# Shaping a minibinder for a bacterial MarR-type protein

The target is a bacterial HTH marR-type domain-containing protein: MACTSANEQLFDHLVRCETRLYNAVGERLKADHGIVASQFEFLRYLGRHPRSRVADIATTFAVGIGATSKGIDRLEARRWVRRVPNPEDRRSSLIELTPAGRDLVAAAEQTFREQLETLLAPAITDDQARTLMPVLAALRHALEQRNIGLPTG

The starting design is an 88-residue minibinder: MSKRKKFLKKLLDELGEILEELYENGKITGAEYYAAYVIARFLKELVEDFEDDEKFYKDLLEDIKKLYKEVTGMTDEEFEEFAKKFAN

Backbone model:
């Protein structure tokens, strides 16, 4: 695919790389743990942000609150999360990991790290990663600082 | 794999092809492409963990239809007719 400007090419590369990395990680998570990539992402998020609302998750992952709620229902059916009452708003619930969910996240994080190493090591050197990391971090921080591209679902 | 699961999978695979075509031909921006792709990818993952439950199926099909309408501009009636191609 041809991008006419350097900025357009950069955007296209970022999207295409993310897509392929996401899919390849998902394949390993499915094979090793029987989960899809978004299930891993939700579980990991909940480990870092216990007692989040469905709306918080939907905003973070940009997939809409109804679809997010369906994803949470699947995790609850697998007994990895549970919905608990929200004392500050009875119309919503808080989501927390079960002990089984915490164990799964810990195991799946190891699969995730190993797969990333497998995917990245043949493509970029440690020196290139060291150079690239601060550039991407600066871009992310600039966008986040100004609330640019905030996921609204 | 159940017939409902196959049908939903085919609909989402076709939507992915439509998204790629629109982007390649300059009909949508890269931002529009990626936003729809992220939602479609998530719906595919819900289909992967599919339980053959009537409510889950209908809710998921409704989400897929909504995304089709956003991406293509088709009406409910146009979507229903289009989707028949994948129900066999």
């Amino acid at each position: 695919m041809a991008c006419t400007s350097a900025n357009e090419q950069l955007f296209d590369h970022l999207v295409r790389c993310e897509t392929r990395l996401y899919n390849a990680v998902g394949e390993r998570l499915k094979a090793d743990h029987g989960i899809v990539a978004s299930q891993f992402e939700f579980l990991r998020y909940l480990g870092r942000h216990p007692r989040s609302r469905v709306a918080d998750i939907a905003t973070t992952f940009a997939v809409g609150i109804g679809a997010t709620s369906k994803g949470i229902d699947r995790l609850e059916a697998r007994r990895w999360v549970r919905r608990v009452p929200n004392p500050e708003d009875r119309r919503s619930s808080l989501i927390e990991l079960t002990p089984a969910g915490r164990d799964l996240v810990a195991a799946a994080e190891q699969t995730f790290r190993e797969q990333l190493e497998t995917l990245l090591a043949p493509a970029i050197t440690d020196d290139q990663a060291r150079t690239l990391m601060p550039v991407l971090a600066a871009l992310r921080h600039a966008l986040e600082q100004r609330n640019i591209g905030l996921p609204t679902g | 794999m159940s017939k409902r699961k196959k049908f939903l999978k085919k609909l989402l695979d076709e939507l992915g092809e439509i998204l790629e075509e629109l982007y390649e031909n300059g009909k949508i921006t890269g931002a529009e492409y990626y936003a729809a792709y992220v939602i479609a990818r998530f719906l595919k993952e819900l289909v992967e963990d599919f339980e053959d439950d009537e409510k889950f199926y209908k809710d998921l099909l409704e989400d897929i239809k909504k995304l089709y309408k956003e991406v293509t501009g088709m009406t409910d009636e146009e979507f229903e007719e289009f989707a028949k191609k994948f129900a066999n």

The site is mostly helical. Target V15, R16, E18 and Y22 form one flank, S38 and the nonpolar F42 and V63 lie in the middle, and the basic K70 and R74 form the other flank. Binder helix 2 spans the site, supported by helices 1 and 3.

All structures and outcomes here are computed by a structure prediction model, not measured, and real binding may differ. Each mutant is made from, and compared with, the working design, meaning the best so far.

## 1. G30→E, R41→V and D49→L

In binder helix 2, G30 grazes target F11, while R41 pairs with target E18 and rests on Y22. Binder D49 hydrogen-bonds to target Q39 and forms salt bridges with R74 and R78.

Predicted binding is far weaker, and the mutant has no reliable placement. Losing salt bridges on both flanks is a plausible cause, though the substitutions cannot be judged separately.

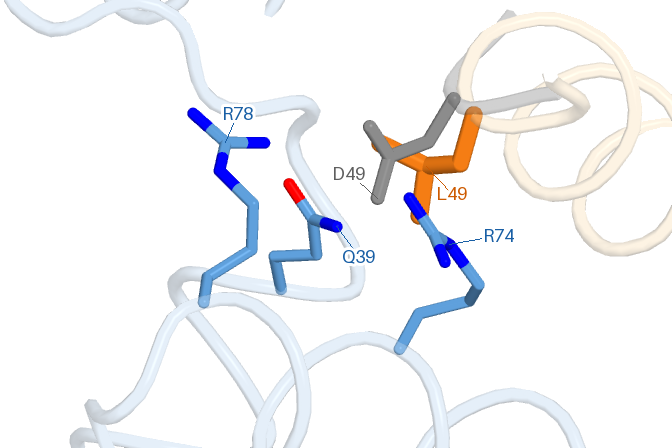
D49→L is overlaid on the earlier pose near target Q39, R74 and R78, with the old side chain gray, the new one orange and target residues blue. These views use one predicted model apiece and draw its polar contacts as dashes; the text follows the consensus of the predictions, so the two can differ.

## 2. I39→M, E45→N and K58→R

Binder I39 brushes target A62 and V63. Further along helix 2, E45 hydrogen-bonds to target Y22 and S38, while K58 in helix 3 has no lasting contact.

Together these substitutions are predicted to weaken binding greatly, leaving the complex uncertain. Asparagine may be too short to preserve glutamate's bonds, but its effect is not isolated.

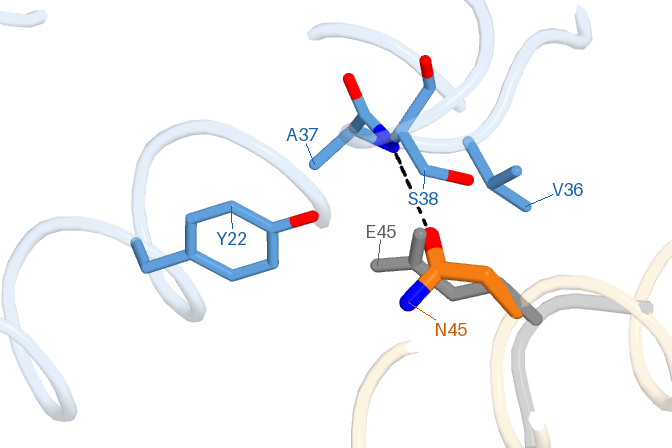
E45→N is shown with target Y22, V36, A37 and S38.

## 3. A31→L

Binder A31, early in helix 2, lightly touches target F11.

Predicted affinity is about the same, so alanine stays. Leucine also only skims F11, suggesting that its extra bulk finds little to fill.

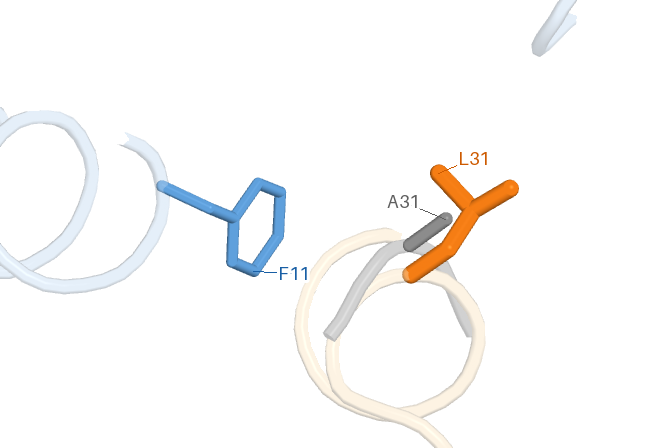
A31→L is shown beside target F11.

## 4. E45→S

Binder E45 lies against target Y22 and V36, hydrogen-bonding to Y22 and to both the side chain and backbone of S38.

The mutant is a better predicted binder and becomes the working design. Serine gives up Y22 and V36 but bonds to the backbone of target A37 and S38, and to the S38 side chain. Its short reach probably lets helix 2 settle closer.

The whole binder shifts. Its I39 now meets target A62, and its F42 exchanges target A67 for E41 and F61. Binder L46 loses target K70, and binder D49 loses R78.

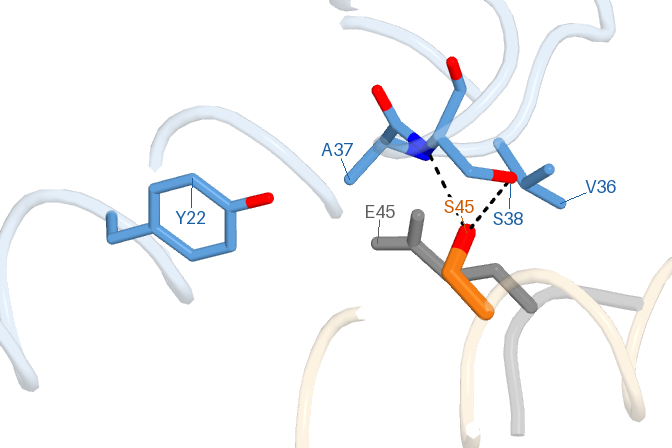
E45→S is shown with target Y22, V36, A37 and S38.

## 5. L46→F

Binder L46, in helix 2, nestles against target S38 and F42.

Predicted affinity is much lower. Phenylalanine keeps target F42 and reaches V63 and A67, but leaves S38. The rigid ring may disturb the fit beside binder S45, so new contacts need not mean improvement.

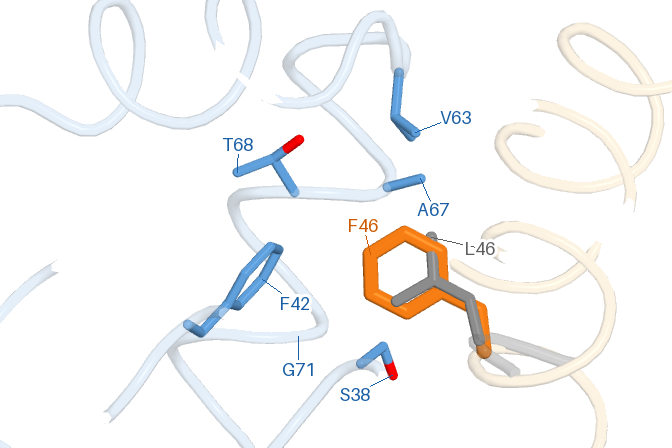
L46→F is shown among target S38, F42, V63, A67, T68 and G71.

## 6. I39→Y

Binder I39 rests on A62 in a target loop.

Tyrosine is predicted to diminish binding sharply, and no dependable pose emerges. There is probably too little room for a long aromatic side chain against this loop.

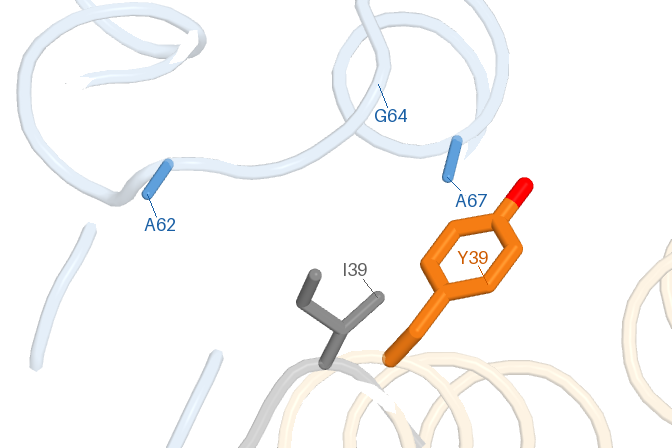
I39→Y is shown with target A62, G64 and A67.

## 7. D53→K

D53, in the loop joining binder helices 2 and 3, forms a salt bridge with target K70.

This mutant is a far poorer predicted binder, with no settled position. Reversing the charge likely turns attraction into repulsion at the basic flank.

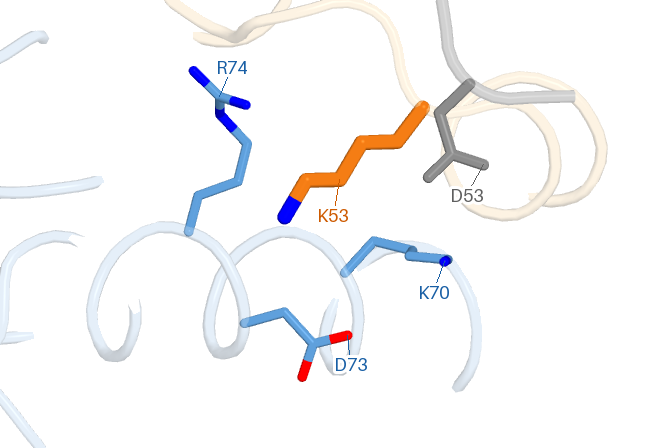
D53→K is overlaid on the earlier pose near target K70, D73 and R74.

## 8. S45→N

Binder S45 hydrogen-bonds to target A37 and S38.

Predicted binding is much weaker, and the new contacts cannot be trusted. Asparagine is also polar, but its amide presumably cannot reproduce the bonding geometry of either serine or glutamate.

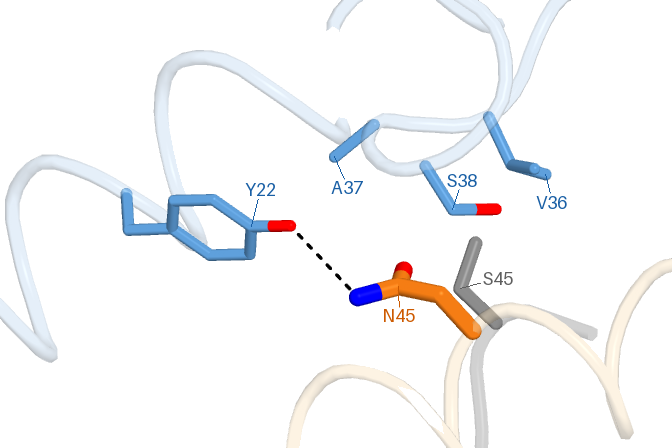
S45→N is shown with target Y22, V36, A37 and S38.

## 9. E48→R

Binder E48, late in helix 2, lies against target V36. In the starting design it pairs with target K30.

The substitution is predicted to weaken binding severely, leaving no clear docking arrangement. Repulsion from K30 could contribute, but the V36 contact alone does not explain the loss.

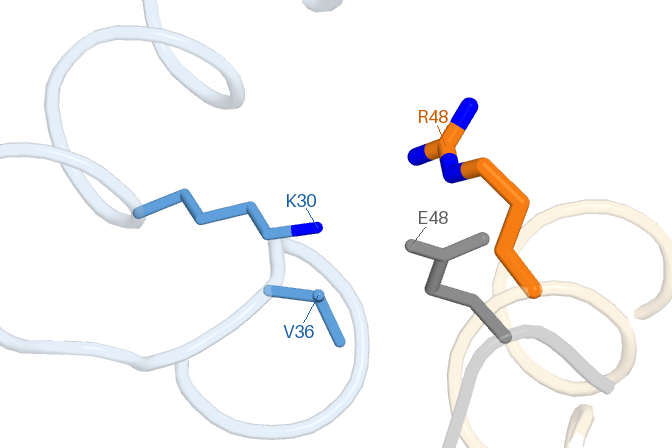
E48→R is shown with target K30 and V36.

## 10. S45→L

Binder S45 sits against target S38, bonding to it and to the adjoining backbone.

With leucine, predicted affinity is far lower and the binder's position is unresolved. A branched hydrocarbon likely crowds these polar groups while offering them no hydrogen bond.

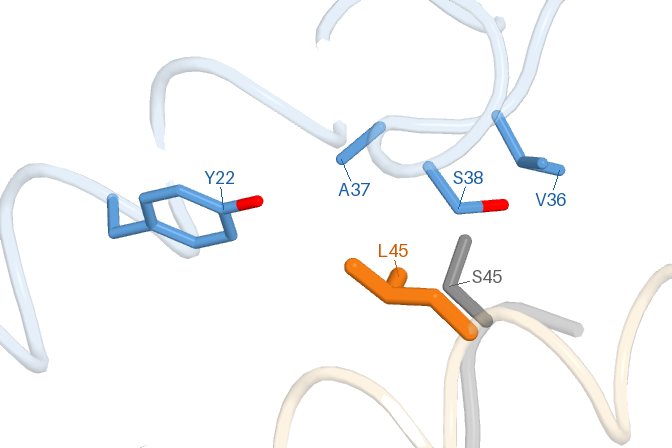
S45→L is shown with target Y22, V36, A37 and S38.

## 11. D59→A

Binder D59, in helix 3, contacts target G66 and A67.

Alanine is predicted to boost binding and is carried forward. It touches the same residues, neither of which can balance a charge. A methyl group probably suits that surface because it avoids the cost of stripping water from a carboxylate.

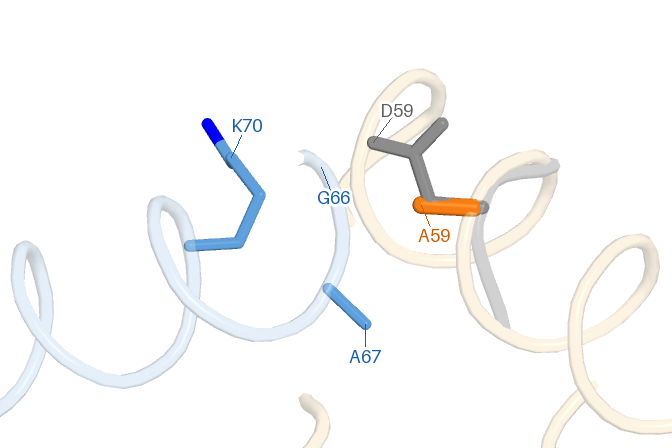
D59→A is shown with target G66, A67 and K70.

## 12. G16→F, Y37→L and F42→M

Binder G16, in helix 1, has no persistent target contact. In helix 2, Y37 touches target T19, and binder F42 lies among target S38, E41, F42, F61 and V63.

Predicted binding is stronger, and all three substitutions enter the working design. Binder F16 still lacks a steady partner, L37 keeps target T19, and M42 retains its neighbours except target F42. Binder Y33 gains contact with target V15.

Flexible methionine may fit the central patch more easily, and replacing glycine may steady helix 1, but no single substitution can be credited.

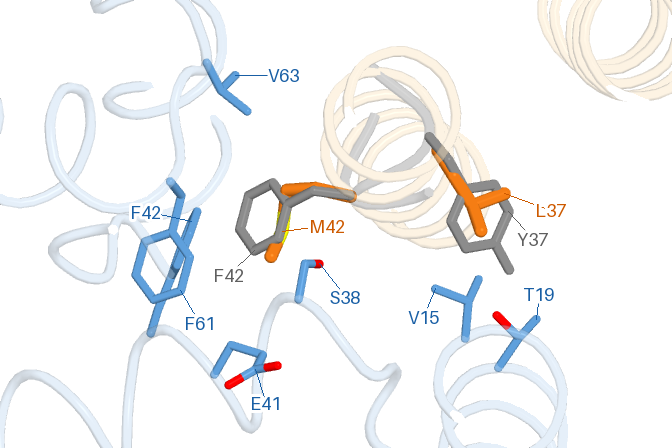
F42→M and Y37→L are shown with target V15, T19, S38, E41, F42, F61 and V63.

## 13. Y23→F, S45→M and A59→M

Binder Y23, in helix 1, hydrogen-bonds to target D12 and leans on R16. Binder S45 bonds to target A37 and S38, while binder A59 covers target G66 and A67.

The combination is a much poorer predicted binder and yields no convincing complex. It removes two bonding hydroxyls and adds bulk at close contacts. Earlier mutants make position 45 a suspect, though the others may contribute.

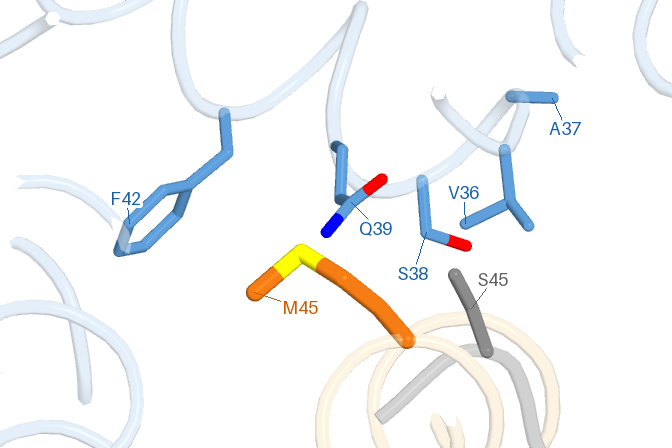
S45→M is shown with target V36, A37, S38, Q39 and F42.

## 14. D53→E

Binder D53 pairs with target K70. Glutamate keeps the charge and adds one methylene group.

Predicted affinity is dramatically lower, with no reliable pose. Charge alone therefore seems insufficient. The loop may need aspartate's length or backbone preferences, although the contacts do not establish this.

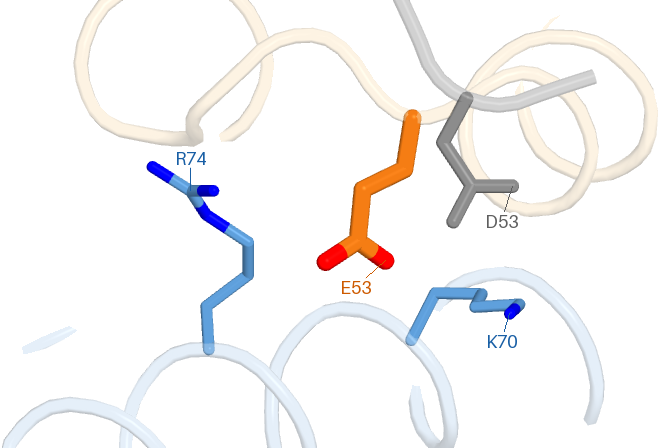
D53→E is overlaid on the earlier pose near target K70 and R74.

## 15. K6→R

Binder K6, in helix 1, makes no sustained contact with the target.

Predicted binding is essentially unchanged, and lysine is retained. Arginine finds no partner either, as seems reasonable for a like-charged exchange outside the interface.

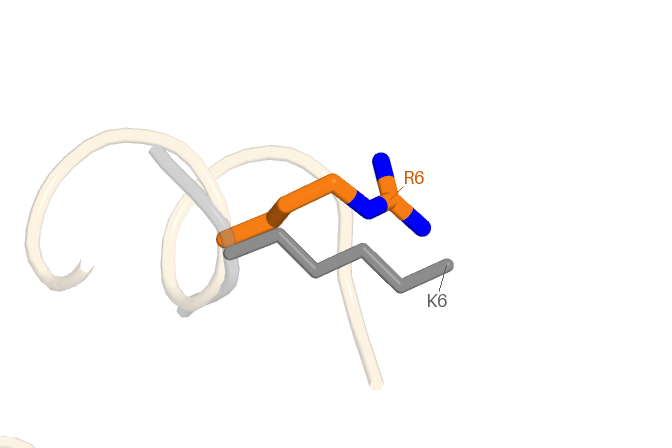
K6→R is shown with no target residue close enough to draw.

## 16. F50→A

Binder F50 sits in the loop after helix 2, without a steady target partner.

The mutant is a comparable predicted binder and is not adopted. Alanine grazes target R74, and binder D49, F56 and L60 gain packing against target Q39, G71 and A67, respectively. These adjustments apparently bring no net benefit.

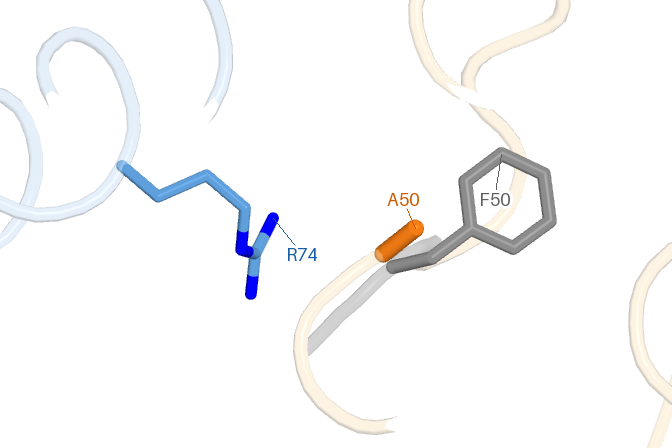
F50→A is shown beside target R74.

## 17. K5→Q

Binder K5, near the start of helix 1, has no regular target contact.

Predicted affinity holds roughly level, so the working design stands. Glutamine also stays clear of the target, suggesting that this charge matters little.

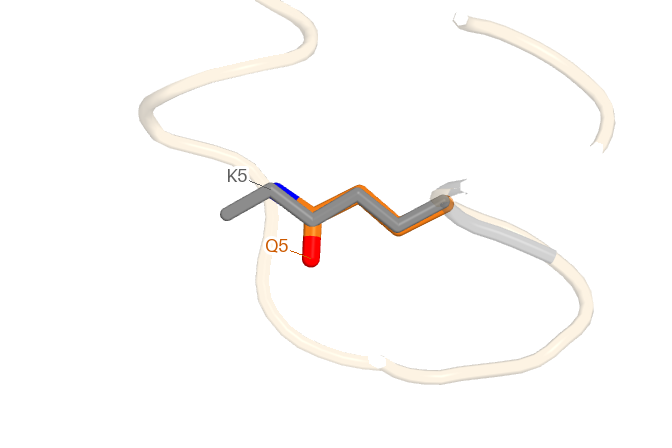
K5→Q is shown with no target residue within drawing range.

## The final design

The best design is mutant 12, which carries G16→F, Y37→L, F42→M, E45→S and D59→A. It is a far better predicted binder than the starting design, and its interface is modelled with confidence.

Its sequence is: MSKRKKFLKKLLDELFEILEELYENGKITGAEYYAALVIARMLKSLVEDFEDDEKFYKALLEDIKKLYKEVTGMTDEEFEEFAKKFAN

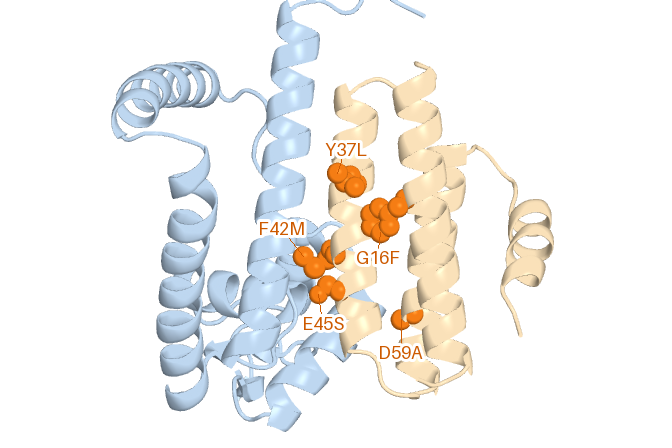
The final complex shows the target in pale blue and the binder in pale orange, with side chains that differ from the start as orange spheres.

## What this target wants

At the centre, the predictions favor a close fit by binder helix 2. Position 45 does best with serine, bonded to target A37 and S38. Glutamate is workable in a shifted pose, whereas asparagine and leucine fare badly. Binder I39, M42, L43 and L46 supply nonpolar packing around target F42 and F61 to V63, and the aromatic replacements tried at 39 and 46 are disfavored. In helix 3, alanine at 59 suits target G66 and A67 better than aspartate does.

On the flanks, the predictions favor complementary charges. Binder D49, E51 and D53 engage target R74 and K70, while binder E20 and R41 pair with target R16 and E18. Binder Y23, Y33 and Y34 add hydrogen bonds, though their individual worth is untested. Charge reversal at binder 48 or 53 is best avoided, as is even lengthening D53 to glutamate.